# Mutating a minibinder against a bacterial histidine kinase

The target was a bacterial histidine kinase, possibly a single domain of it.

Target sequence: MATAAEKKTITKKLLQELRNRCRDHYNVVADGTMPEAVDVRETNQKLEELVLLLDGKAKWDDAKTSD

Starting binder sequence: MSKEEFDRKLIELIEKISEEIEKMKDPGKKAFVIIGRSQLITLLNLHEKKGVSQKVILFMVKVLAENLAKVSDKGYKIAENFLKEV

The two are predicted to dock like this:
Amino acid sequence: MATAAEKKTITKKLLQELRNRCRDHYNVVADGTMPEAVDVRETNQKLEELVLLLDGKAKWDDAKTSD
Amino acid sequence: MSKEEFDRKLIELIEKISEEIEKMKDPGKKAFVIIGRSQLITLLNLHEKKGVSQKVILFMVKVLAENLAKVSDKGYKIAENFLKEV
Repeated sequence: MATAAEKKTITKKLLQELRNRCRDHYNVVADGTMPEAVDVRETNQKLEELVLLLDGKAKWDDAKTSD
Repeated sequence: MSKEEFDRKLIELIEKISEEIEKMKDPGKKAFVIIGRSQLITLLNLHEKKGVSQKVILFMVKVLAENLAKVSDKGYKIAENFLKEV
């Protein structure tokens, strides 16, 4: 079972990953192109993962092992 | 806020973003705002279908609003007004 400290670490990591993915999308758009559909879908999947963890609907233990 | 009123306001947010997208002429900025809308739709589905709390939805709307500000002042204002109303 994940501790409170582990949950905070995972949350910060997922938020940073989400911010990095959005920054990449912005940079692709700023360079005059389009992000690939699969890359946008993966970003939305990461969003869903983080939301479900924060709301207590997904297991933190699964998120720990996928790090 | 009641679940019904929150749902209505979130749907209104998505609709207003969609209206702004239709007015946008820069294809790159338009594409980025479309991506942001898909994220808002994901949040709506999580709330409606998975029962995700209003607090978590609002936190994520704030995160997404900051990203929208990079390409659309009007898109940011639409999200900011939503956050003030709920």

All structures and outcomes described here were predicted by computation and judged at the binding interface, with nothing measured experimentally.

## Helix 2 and the surface from target M34 to L47

Step 1 introduced A31G/I35R into binder helix 2, and the modelled interface deteriorated sharply. Binder A31 had rested against target M34, and binder I35 against target V40, but the variant could not be placed reliably. Glycine can loosen a helix, and arginine brings a charge to a nonpolar contact, so either could have been responsible. The starting design remained the parent sequence, meaning the best so far and the basis for the next step.

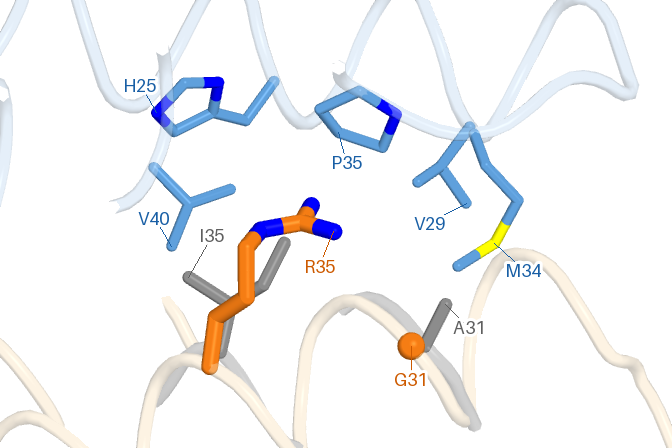
Binder A31G/I35R overlaid on the parent's pose near target M34, P35 and V40, with old side chains gray, new ones orange and target residues blue. The close-ups each come from a single predicted structure, whose polar contacts are dashed; a bond that most other predictions lack is treated as absent in the text.

Step 2 tried Q39M/N81E, which came out ahead in the prediction. Binder Q39 had touched only target L47, whereas methionine reached L18, C22 and T43 as well. Nearby, binder T42 gained a hydrogen bond to target N44. Binder position 81, in helix 4, made no lasting contact before or after, so the likelier explanation is that a flexible, nonpolar side chain suited this largely hydrophobic pocket better than an amide. Both mutations entered the parent sequence.

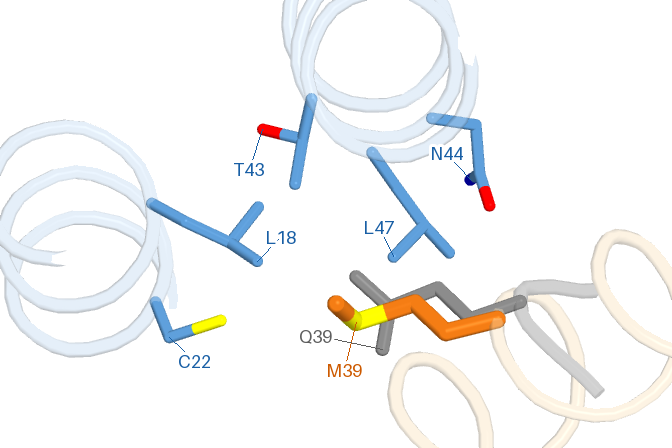
Binder Q39M among target L18, C22, T43, N44 and L47.

In step 3, F32Y/L43A greatly reduced predicted binding and was discarded. Binder F32 had lain against target Y26 and binder L43 against target L47, but no dependable complex emerged for the variant. Shortening the leucine may have left a gap beside L47, although this pair alone could not separate that effect from the added tyrosine hydroxyl.

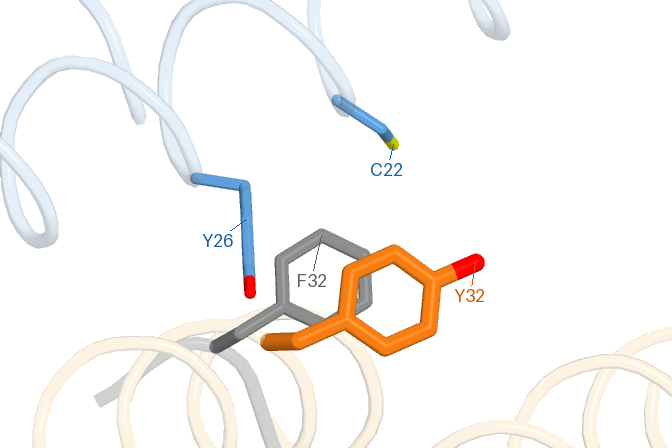
Binder F32Y beside target C22 and Y26.

## Helix 3 and the contacts around target L47

With E4K/F59R in step 4, predicted binding was essentially unchanged, and the parent sequence was retained. Binder position 4, in helix 1, had no steady contact in either form. In helix 3, F59 had packed against target L15 and L54, while arginine only grazed those residues and T11. The aromatic ring therefore seemed dispensable.

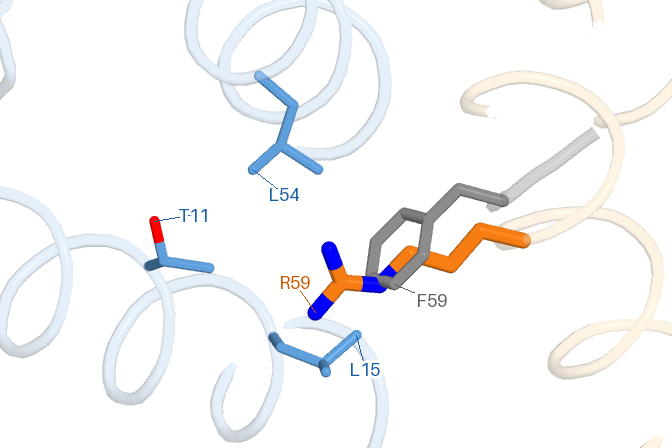
Binder F59R near target T11, L15 and L54.

Step 5, L43W/N67F, came out far behind in the prediction and was dropped. Binder L43 had met target L47, and binder N67 had met target C22. With large aromatic groups at both sites, the binder no longer settled into a clear position. Crowding is a plausible cause, at either site or both.

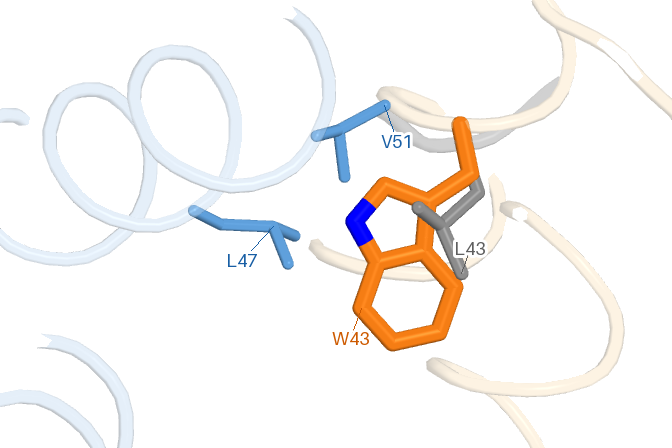
Binder L43W superimposed on the parent's pose, with target L47 and V51.

The step 6 mutations, N67A/V71L, were expected to reduce affinity and were not kept. Binder position 67 lost its contact with target C22, and loop position 71 lost its contact with target Y26. Alanine was probably too short to reach. Leucine is larger than valine yet also lost its partner, a reminder that added volume helps only if it points toward the target.

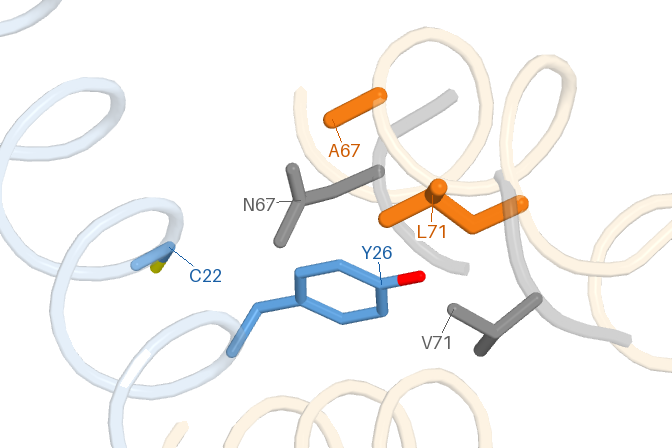
Binder N67A/V71L with target C22 and Y26.

Step 7 made T42S/L43G, and the variant was predicted to bind far more weakly. In the parent sequence, which stayed in place, binder T42 hydrogen-bonded to target N44 and joined binder L43 against target L47. The variant had no reliable binding mode. Serine keeps a hydroxyl, but both mutations remove nonpolar surface, and glycine may also have destabilized the helix.

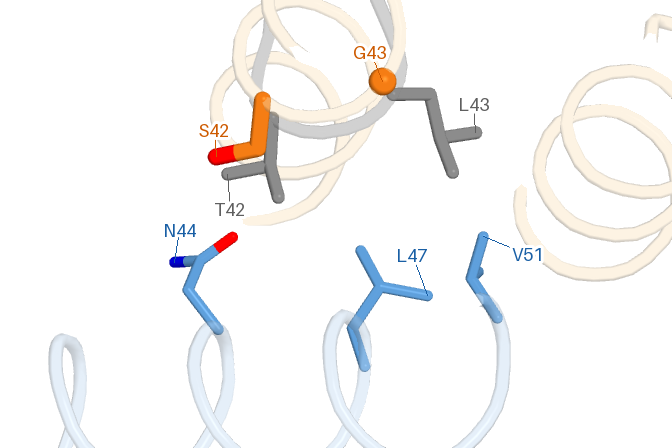
Binder T42S/L43G overlaid on the parent's pose beside target N44, L47 and V51.

## The ends of helix 2 and the pocket between them

After F32W/V52Y in step 8, the modelled interface deteriorated severely, so neither mutation was adopted. Binder F32 had contacted target Y26, while binder V52, in the loop after helix 2, had sat against target V51 and D55. Enlarging both left the placement uncertain, perhaps because at least one of these sites lacked room for the new ring.

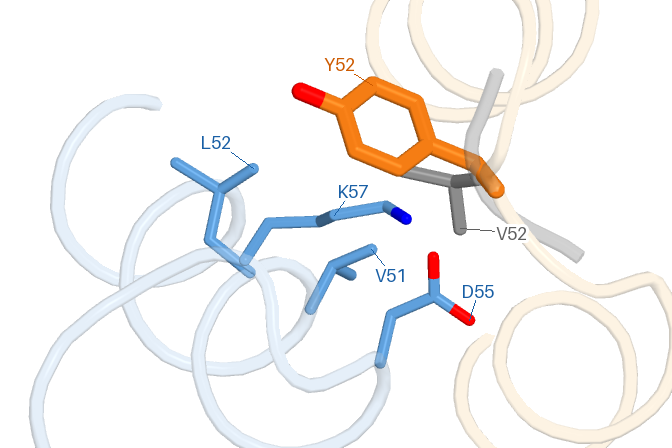
Binder V52Y near target V51, L52, D55 and K57.

Step 9 combined E4K/M39Q and came out behind in the prediction. Binder K4 again made no steady contact. The restored glutamine kept target L47 but lost L18, C22 and T43, and the hydrogen bond from binder T42 to target N44 disappeared. This mirrored step 2 even though binder E81 was still present, strengthening the inference that methionine had supplied that gain. M39 stayed in the parent sequence.

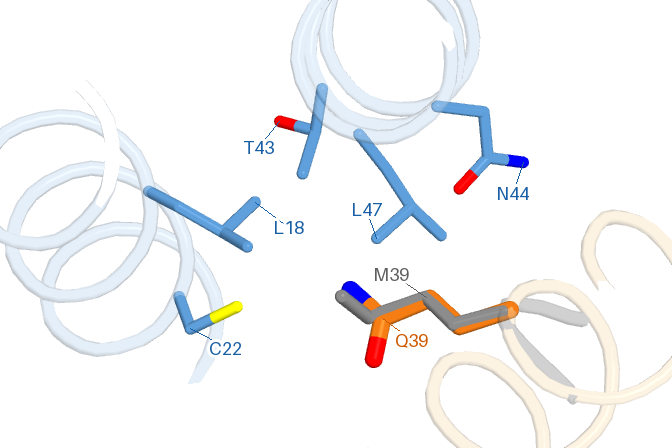
Binder M39Q among target L18, C22, T43, N44 and L47.

For A31L/L43W in step 10, predicted binding was greatly reduced, and the pair was set aside. The small binder A31 had fitted against target V29 and M34, with binder L43 against target L47. No convincing complex was predicted after both were enlarged. Since L43W had also appeared in step 5, this result said little about leucine at position 31 by itself.

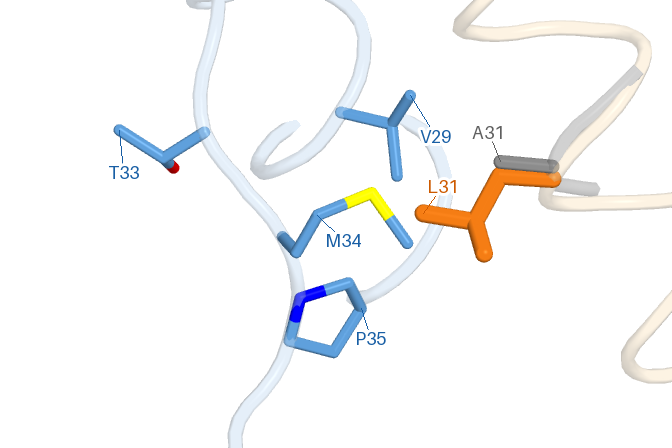
Binder A31L placed on the parent's pose near target V29, T33, M34 and P35.

Step 11 brought in G36L/H47F/K50Y, and the modelled interface improved substantially. Binder positions 36 and 47 had no steady target contact before or after. Binder K50 had formed a salt bridge with target E48 and leaned on target L52, while tyrosine kept only the L52 contact. The contacts therefore did not explain the gain. Replacing a helical glycine and adding hydrophobic bulk might have steadied the binder's own fold, but no mutation was tested alone. All three were carried forward.

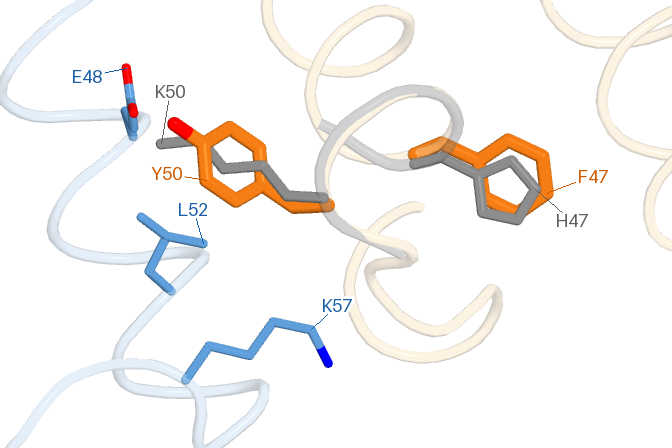
Binder H47F/K50Y with target E48, L52 and K57.

## The patch at target C22, H25 and Y26

In step 12, F32I/E66D/N67V was predicted to bind much more weakly and was rejected. Binder F32 had packed against target H25 and Y26, whereas binder E66 and N67 had only brushed target R19 and C22, respectively. The variant could not be positioned with confidence. Losing the aromatic ring may have mattered, and aspartate and valine are also relatively poor helix formers.

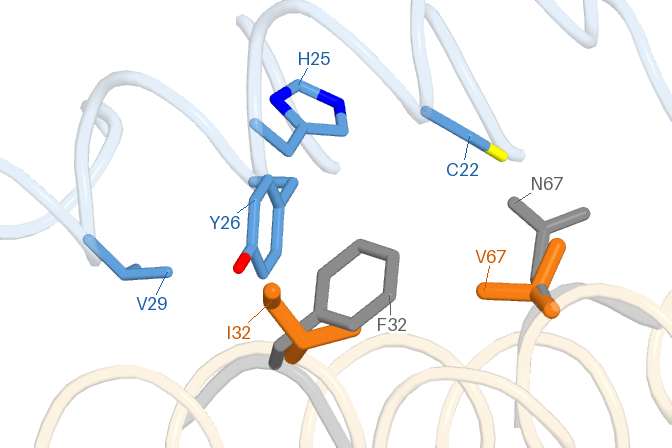
Binder F32I/N67V overlaid on the parent's pose beside target C22, H25, Y26 and V29.

Step 13 tested F32L/M39Q/Y50H, and predicted binding was reduced, leaving the parent sequence as it was. Binder L32 retained target H25 and Y26 and added V29, while binder H50 only skimmed target E48, L52 and K57. Binder Q39 again held only target L47. The hydrogen bond from binder T42 to target N44 vanished, as did the packing of binder I35 on target H25 and binder M60 on target L47. The pattern resembled step 9 and suggested the loss of methionine was costly, though the other mutations may have contributed.

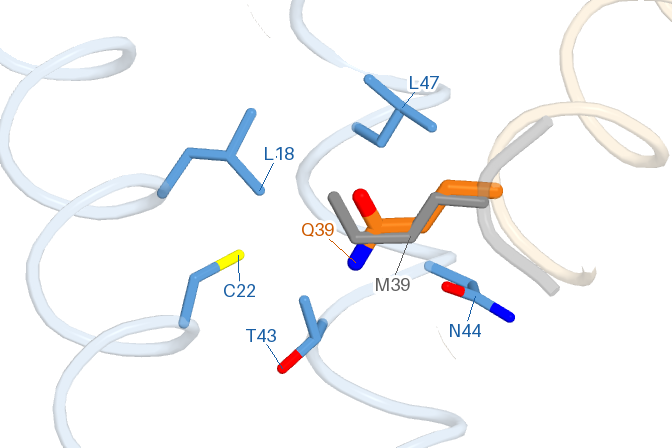
Binder M39Q with target L18, C22, T43, N44 and L47 around it.

The step 14 pair, A65K/L68F, was expected to enhance affinity and became part of the parent sequence. Neither helix 3 position made a steady target contact in either form. However, binder N67 now packed against target C22, and binder K70 against target Y26. The effect was presumably indirect, perhaps a small repositioning of the end of helix 3 and the loop after it.

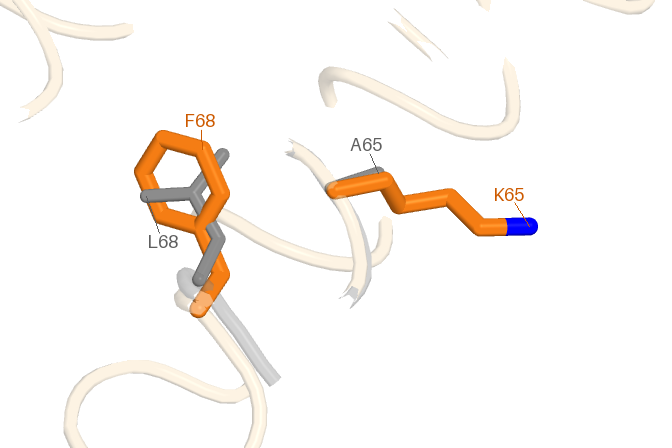
Binder A65K/L68F, with no target residue near enough to be drawn.

## The loop at target D55 and the face of helices 2 and 3

Step 15, S53Y/F59M, came out about level in the prediction and was not retained. Binder S53 had hydrogen-bonded to target D55 through both backbone and side chain. Tyrosine kept the backbone bond and replaced the other with packing, while binder V56 lost its contact with D55. Binder M59 kept target L54 but lost L15. As in step 4, position 59 seemed tolerant, and the surviving backbone bond may explain why position 53 could change too.

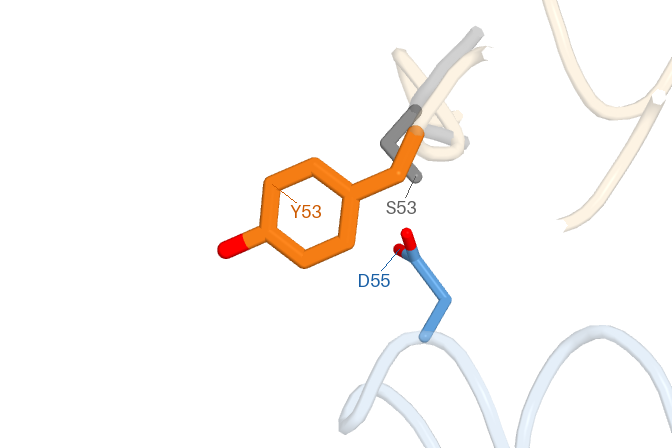
Binder S53Y next to target D55.

With F32Y/T42N/M60L in step 16, predicted binding was about the same, so the parent sequence stood. Binder Y32 hydrogen-bonded to the backbone of target C22 and packed against H25, Y26 and V29. Binder N42 bonded to both the backbone and side chain of target N44 while still touching L47. Binder L60 kept target L47 and V51 but lost L50. New hydrogen bonds need not bring a net gain, since they replace bonds to water. The tolerance of F32Y here also pointed to L43A as the likelier problem in step 3.

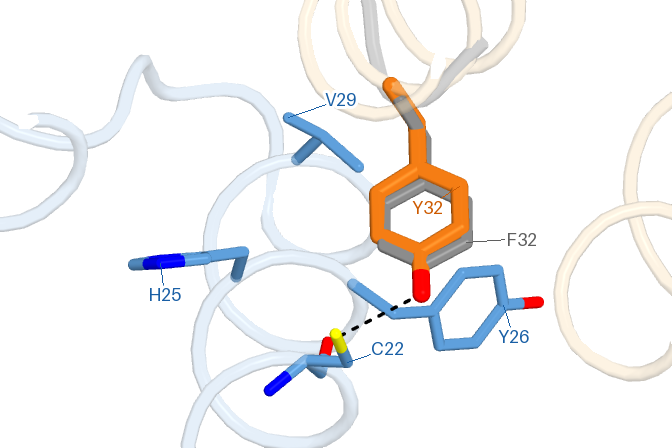
Binder F32Y against target C22, H25, Y26 and V29.

Step 17 introduced F32W/L43Y/V56N, which fell far behind in the prediction and was discarded. Binder F32 had covered target C22, H25 and Y26, binder L43 had met target L47, and binder V56 had rested on target V51, L54 and D55. The variant had no trustworthy placement. Larger rings may have crowded the interface, and asparagine put a polar group on a mostly nonpolar patch.

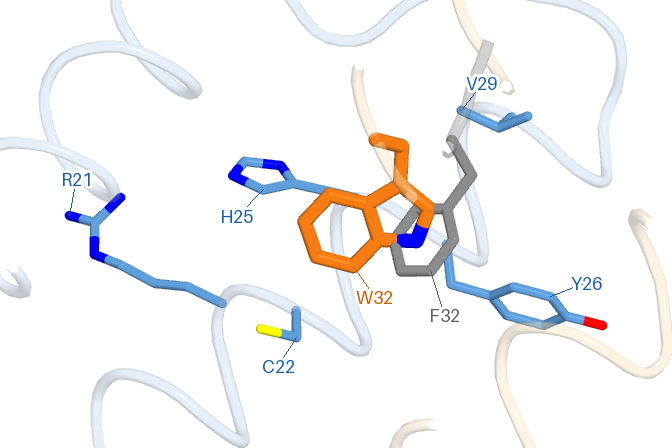
Binder F32W near target R21, C22, H25, Y26 and V29.

In step 18, F32V/M39I/V56L made the modelled interface deteriorate sharply and was not adopted. The parent's contacts had included binder F32 with target H25 and Y26, binder M39 with the pocket at target L18 and C22, and binder V56 with target V51 and L54. All the replacements were hydrophobic, yet no well-defined complex was predicted. Shape and reach apparently mattered at one or more of these sites, and isoleucine, for example, branches early and cannot extend as far as methionine.

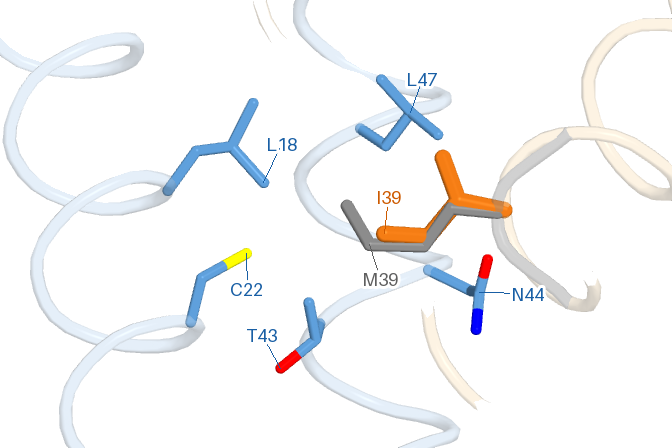
Binder M39I superimposed on the parent's pose among target L18, C22, T43, N44 and L47.

## The interface as a whole

The best design was the one from step 14, carrying G36L/Q39M/H47F/K50Y/A65K/L68F/N81E. It came out far ahead of the start in the prediction, with a confidently modelled interface.

Final binder sequence: MSKEEFDRKLIELIEKISEEIEKMKDPGKKAFVIILRSMLITLLNLFEKYGVSQKVILFMVKVLKENFAKVSDKGYKIAEEFLKEV

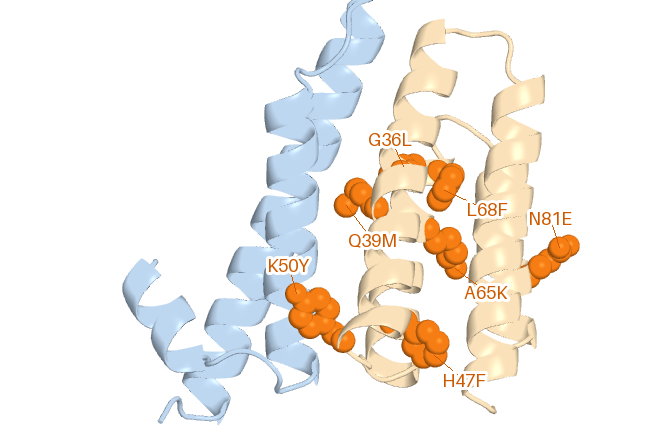
The whole final complex, with the target pale blue, the binder pale orange and side chains that differ from the start shown as orange spheres.

The predictions favor a closely fitted hydrophobic face around target L47 and V51. On the binder, that means a long, flexible methionine at 39 and leucine at 43, supported by L46, V52, V56 and M60. Toward one end, they favor phenylalanine or tyrosine at binder position 32 against target H25 and Y26, alongside the binder's small A31 and nonpolar I35. The polar anchors are binder S38 and T42 at target N44, and the backbone of binder position 53 at target D55. The mutation sets from steps 11 and 14 are also favored, although most of their side chains made no steady target contact.

The side chains at binder positions 53 and 59 appear adaptable, and asparagine at 42 and leucine at 60 were tolerated in combination. The predictions argue against glutamine at 39 and, most consistently, against shrinking L43 or making it aromatic. Tryptophan or a beta-branched residue at 32, replacements for V56 or N67, and new glycines in helix 2 also appeared only in variants predicted to bind more weakly. Each came with other mutations, so these cautions remain inferences from recurring patterns.